The binder covers a patch of streptothricin hydrolase, from the Terrabacteria group, where short helical stretches meet surrounding loops. This surface mixes small nonpolar side chains with histidines, a glutamine and several charged residues. The binder is a helical miniprotein of 63 residues.

Target sequence: MSKKTALLIIDVQVAMFAGEEGDLYNADRVLNNICTLLKRARSSKTAVIFIQHTDKDGEFQKGKATWQLHPRLHPQENEKVIEKTTWDSFYNTGLEEELKRQGIEKLIIAGMQTEFCLDTTCRRAFSMGYDNILVSDAHSTFDGEILSADQIIKHHNNVLGGRFVQLKSTDEVEF

Starting binder: NEMEEKLEEAYEILVALGKLLAKLKKKGEDDEEIKELYEEADEEYLKVLKEFREFEKEMEEEF

Here is the predicted structure of the unmutated complex.
Amino acid sequence: MSKKTALLIIDVQVAMFAGEEGDLYNADRVLNNICTLLKRARSSKTAVIFIQHTDKDGEFQKGKATWQLHPRLHPQENEKVIEKTTWDSFYNTGLEEELKRQGIEKLIIAGMQTEFCLDTTCRRAFSMGYDNILVSDAHSTFDGEILSADQIIKHHNNVLGGRFVQLKSTDEVEF
Amino acid sequence: NEMEEKLEEAYEILVALGKLLAKLKKKGEDDEEIKELYEEADEEYLKVLKEFREFEKEMEEEF
Repeated sequence: MSKKTALLIIDVQVAMFAGEEGDLYNADRVLNNICTLLKRARSSKTAVIFIQHTDKDGEFQKGKATWQLHPRLHPQENEKVIEKTTWDSFYNTGLEEELKRQGIEKLIIAGMQTEFCLDTTCRRAFSMGYDNILVSDAHSTFDGEILSADQIIKHHNNVLGGRFVQLKSTDEVEF
Repeated sequence: NEMEEKLEEAYEILVALGKLLAKLKKKGEDDEEIKELYEEADEEYLKVLKEFREFEKEMEEEF
């Protein structure tokens, strides 16, 4: 018996690729993987939901070019775009209501940043009772002050996998 | 097509300026002229994006 699934794409916005924070680790490959997930989800008629981070000012200020979803995502009319203002995609957003409306019980999760919004949302989804797949090669971040982006990504895959999410690569995800 | 190329060009200019600002930030430098160019590129991208979305909507409505 398969659970109804949604692909959840977190904060894949122009600022992550063109912003002042620097170079997103493995940006081209991660974006290609996310586009592959989107193509496969759409072909199988799997629900797609985008999370869009919004700040009062800066590169994530609503209405700026850097705030826009990355142009390669091509959101469809039947795919919801849900704004958030914190690191938790569920906190004070319509995400839970939308998932319930669609009868979603399983999430396939990709996006940015590995140690912030991605991490927070994975843990929150687990606590709310969703079955979660984290796409191990479809999330990324920037070099931090203490750890490199590569270390952060590997660490989070190791910590989240088998505990809060099932870990699968882009090629291993089934729709 | 011409609209997709225009959008891609506007995106690439925005990316190039953003990367320049990131490099300057790591050096501890602040360049107001480059910041202004970045803001102008942001506005141009939005203008082109709006035109692109209107083009896509018109193509869908014709069928």

However plausible they seem, all the structures and binding effects described here are predictions, not measurements. Each variant is made from, and compared with, the best design so far, called the template.

What does F55Y do? Binder F55, in helix 2, has no steady contact with the target. The mutation is predicted to be harmless, and the template is unchanged. Tyrosine makes no steady contact either, so its added hydroxyl probably has little to act on.

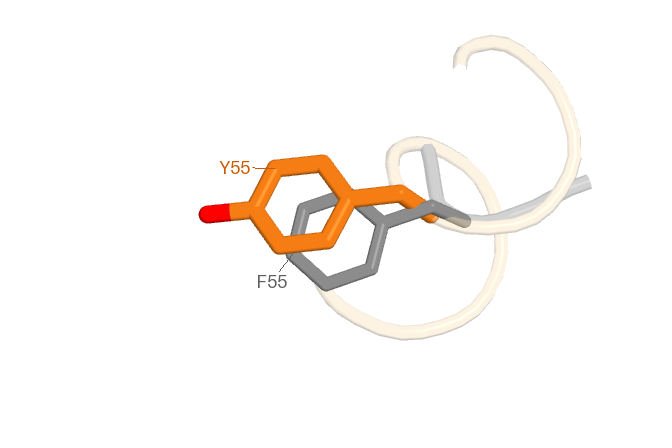
F55Y, with no target residue near enough to draw; in the close-ups, the old side chain is gray, the new one orange and target residues blue. In every panel, a dashed line is a polar contact in that particular model; some don't hold up in repeat predictions, and the text doesn't count them.

How does Y45V fare? Binder Y45, also in helix 2, rests against target A65. The change is computed to be strongly unfavorable and is dropped. The variant has no reliable docked position. Valine is much shorter than tyrosine and less suited to a helix, so it probably cannot replace the ring's broad contact.

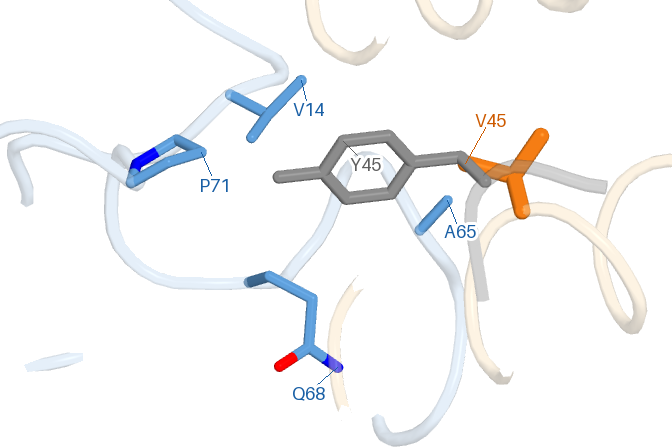
Y45V with target V14, A65, Q68 and P71.

What happens with Y11L? Binder Y11, in helix 1, lies against target V14, H70 and P71 and forms a hydrogen bond with H70. Predicted binding is about the same, and the template keeps tyrosine. Leucine retains only the contact with P71, which suggests that a sizeable nonpolar side chain can serve here without the hydrogen bond.

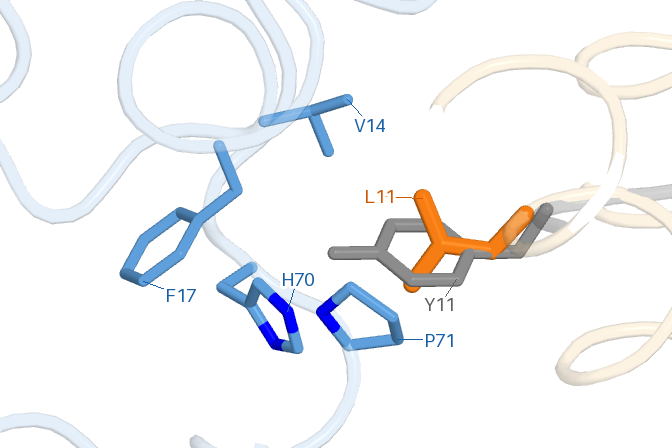
Y11L with target V14, F17, H70 and P71.

And Y11A? This replaces the same tyrosine, the partner of target V14, H70 and P71. The mutation is predicted to destabilize the complex severely, and it is discarded. No dependable binding arrangement emerges. Alanine's single methyl group probably leaves bare the surface around P71 that both tyrosine and leucine cover.

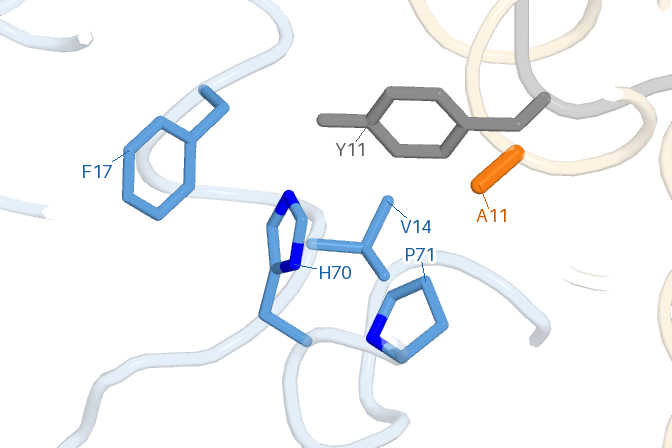
Y11A with target V14, F17, H70 and P71.

What is the effect of D42E? Binder D42, in helix 2, touches target K64 and A65 and accepts a hydrogen bond from the backbone of A65. The mutation is predicted to improve binding, and this variant becomes the template.

Glutamate rests on A65 but lacks the K64 contact and the backbone hydrogen bond, while binder Y38 loses a hydrogen bond to target E59. These contacts do not explain the gain. One possibility is that glutamate, which generally suits helices better than aspartate, steadies helix 2 while keeping the negative charge.

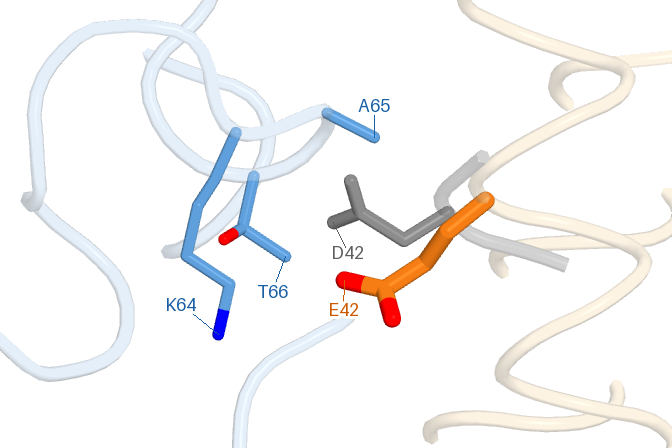
D42E with target K64, A65 and T66.

How does the new template respond to L7I? Binder L7, in helix 1, sits against target P71. The modelled interface deteriorates, so leucine stays. Isoleucine only grazes the proline. It has the same atoms as leucine but branches closer to the backbone, which may keep its bulk from settling on the ring.

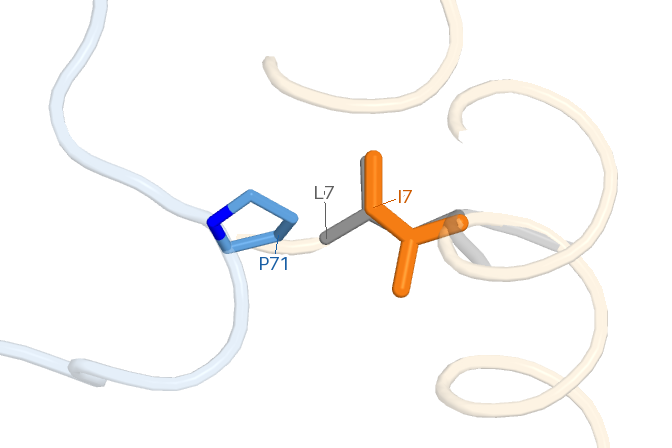
L7I beside target P71.

What follows from Y45K? In the current template, binder Y45 contacts target A65 and Q68. The substitution is predicted to be very harmful and is not kept. The binder's placement becomes uncertain. Lysine has length, but it is narrow, flexible and charged. Together with the valine result, this suggests that the site favors a broad, largely nonpolar side chain.

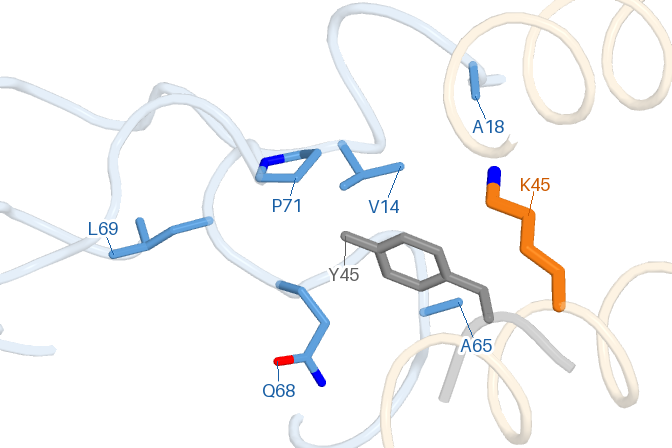
Y45K, laid onto the earlier design's pose, with target V14, A18, A65, Q68, L69 and P71.

What about L46A, one residue along? Binder L46 also lies against target A65 and Q68. This mutation is predicted to impair binding greatly, and the template stands. The variant finds no well-defined position on the target. Trimming leucine to a methyl group probably opens a gap where helix 2 meets these residues.

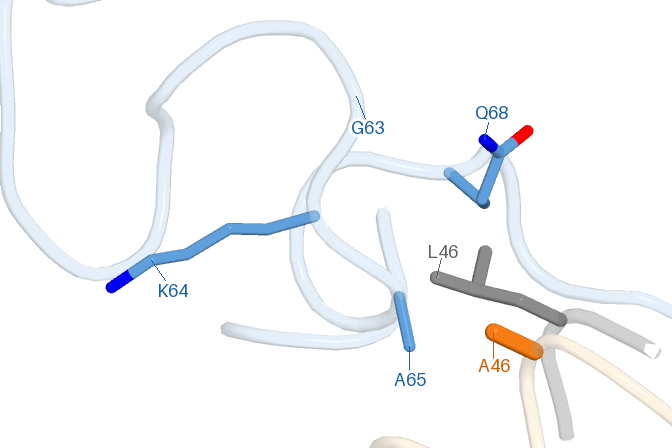
L46A with target G63, K64, A65 and Q68.

How does A22Q turn out? Binder A22, in helix 1, touches E20 in a target loop. The change is computed to be highly unfavorable, so alanine remains. Glutamine touches both E20 and target G22, but an extra contact need not mean a better fit. The longer polar side chain may crowd the loop, although the contacts alone do not establish this.

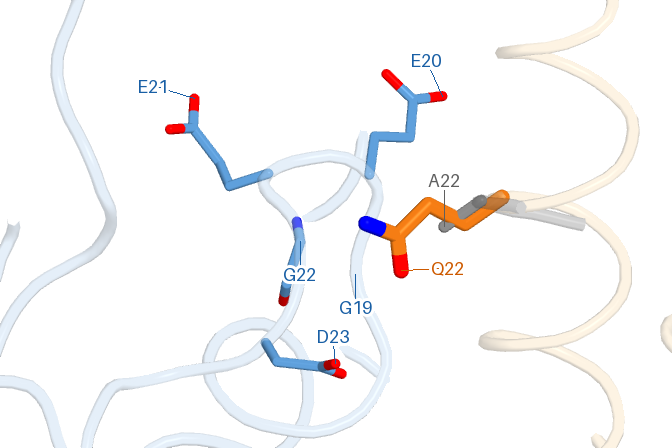
A22Q with target G19, E20, E21, G22 and D23.

What does K19Q change? Binder K19, in helix 1, only brushes target F17 and D23. The mutation is computed to be roughly neutral and is not carried forward. Glutamine forms a hydrogen bond to the backbone of F17, while binder A22 loses its contact with target E20. The two changes may offset each other, and the positive charge appears dispensable.

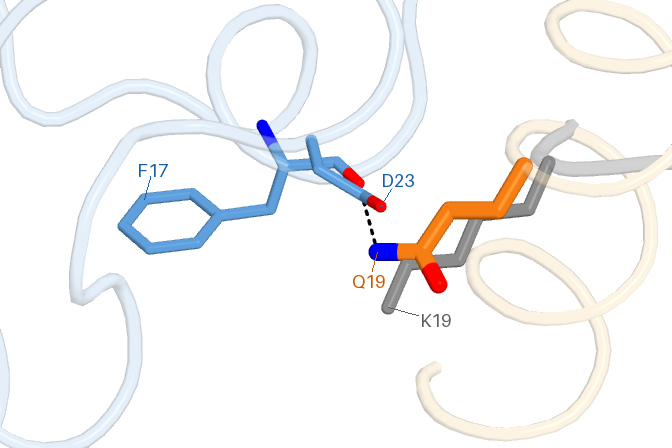
K19Q with target F17 and D23.

Where does E4N lead? Binder E4, near the start of helix 1, makes no lasting contact with the target. The substitution is predicted to be harmless, with no real gain, and glutamate stays. Asparagine has no consistent partner either, so removing this charge probably matters little to the interface.

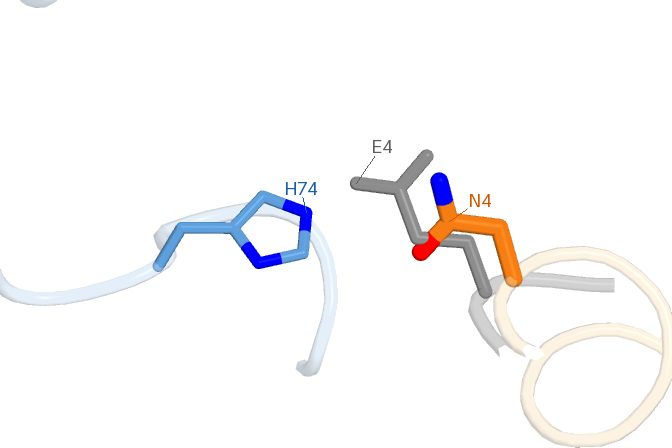
E4N with target H74.

What is the result of L46W? Here the binder leucine that contacts target A65 and Q68 gives way to the largest aromatic side chain. The modelled interface deteriorates sharply, and the variant is set aside. Its docking is unreliable. With alanine apparently too small and tryptophan probably too bulky, the space seems to suit a medium-sized hydrophobic residue.

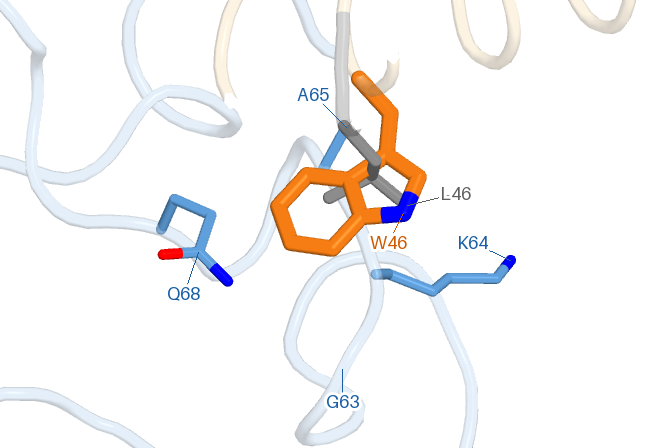
L46W with target G63, K64, A65 and Q68.

How does K19N compare with the template? The binder's lysine has only glancing contact with target F17 and D23. This mutation is predicted to destabilize the complex markedly, so lysine is retained. Asparagine skims the same two residues, and binder Y45 gains a contact with target P71, neither of which explains the loss. Since glutamine is tolerated, charge is an unlikely cause. Asparagine's shorter reach and poorer fit to a helix are more plausible.

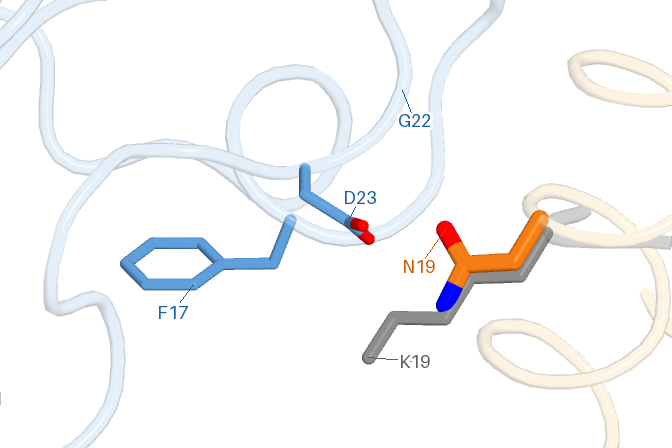
K19N with target F17, G22 and D23.

What comes of L7M? It replaces the binder leucine resting on target P71 with an unbranched hydrophobic residue. The change is computed to be unfavorable and is left behind. Methionine still lies against P71, so lost contact is not the explanation. Given the isoleucine result, leucine's particular shape may simply match the proline better than either alternative.

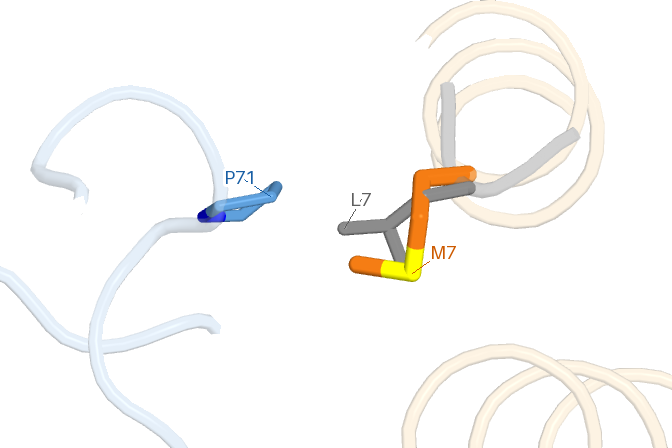
L7M beside target P71.

How does Y11S behave? Binder Y11 covers target V14, H70 and P71, with a hydrogen bond to H70. The mutation is predicted to impair binding severely, and tyrosine is kept. No convincing bound arrangement is found. Serine preserves a hydroxyl but holds it close to the backbone. Alongside leucine and alanine, it suggests that nonpolar bulk matters more here than hydrogen bonding.

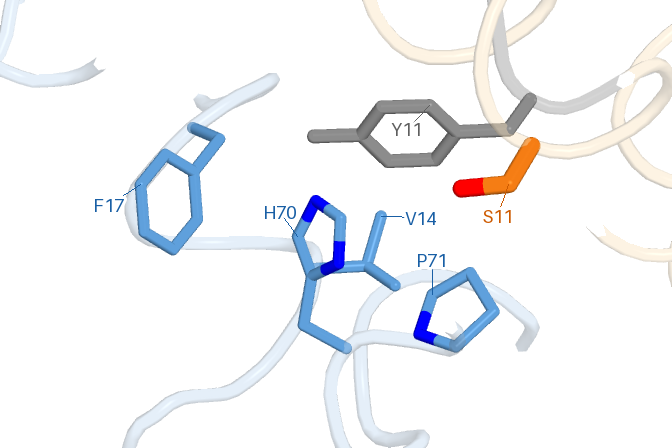
Y11S with target V14, F17, H70 and P71.

What does G18A do? Binder G18, in helix 1, makes only faint contact with target A18 and G19. The mutation is predicted to be helpful, and the variant becomes the template.

The new methyl group rests on target A18. Elsewhere, binder L14 gains a contact with target A65, binder E42 gains a hydrogen bond to the A65 backbone, and the backbones of binder K19 and target A18 form a hydrogen bond. Binder V15 loses its contact with target A18, as binder A22 does with target E20. Alanine probably fills a small gap and stiffens the helix, letting the binder settle a little differently.

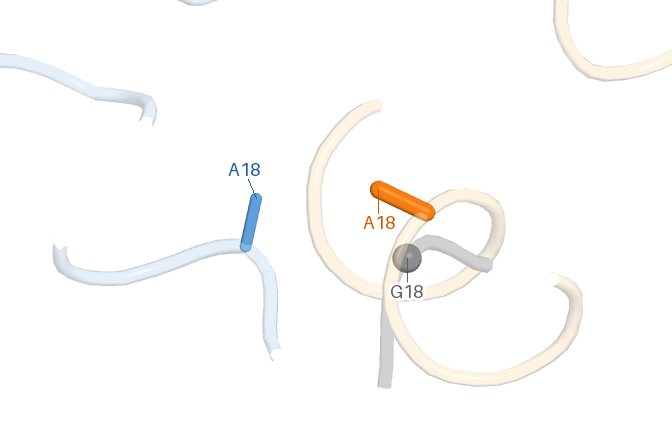
G18A of the binder beside A18 of the target.

The best design overall is G18A+D42E, which is predicted to bind far better than the starting binder and has a confidently modelled interface.

Final binder: NEMEEKLEEAYEILVALAKLLAKLKKKGEDDEEIKELYEEAEEEYLKVLKEFREFEKEMEEEF

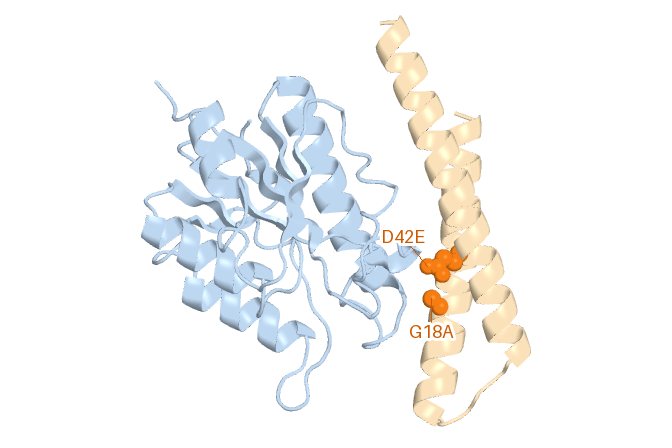
The final complex, with the target pale blue, the binder pale orange and the side chains that differ from the start as orange spheres.

What does this target want from a binder? The predictions favor close, largely nonpolar packing around two spots. At target P71, they favor leucine at binder position 7 and a large side chain, tyrosine or leucine, at 11. Around target A65 and Q68, they favor tyrosine at binder position 45 and leucine at 46, with glutamate preferred to aspartate at 42. Along the target stretch from F17 to E20, they favor alanine at binder positions 18 and 22, and a long, helix-friendly residue such as lysine or glutamine at 19.

In the final model, binder L14, L49 and F52 add packing against target A65, Q68 and H74, respectively. Binder K25 forms a salt bridge with target E20, and binder R53 and E56 form hydrogen bonds with target Q68 and H74. Binder E60 lies close to the like-charged target E77. None of these binder positions is varied, so their importance is untested.

The predictions argue most strongly against small residues at binder position 11, valine or lysine at 45, a much smaller or larger residue at 46, asparagine at 19 and glutamine at 22. Even conservative swaps at 7 carry a predicted cost, whereas the changes at 4 and 55, which lack steady target contacts, make little computed difference.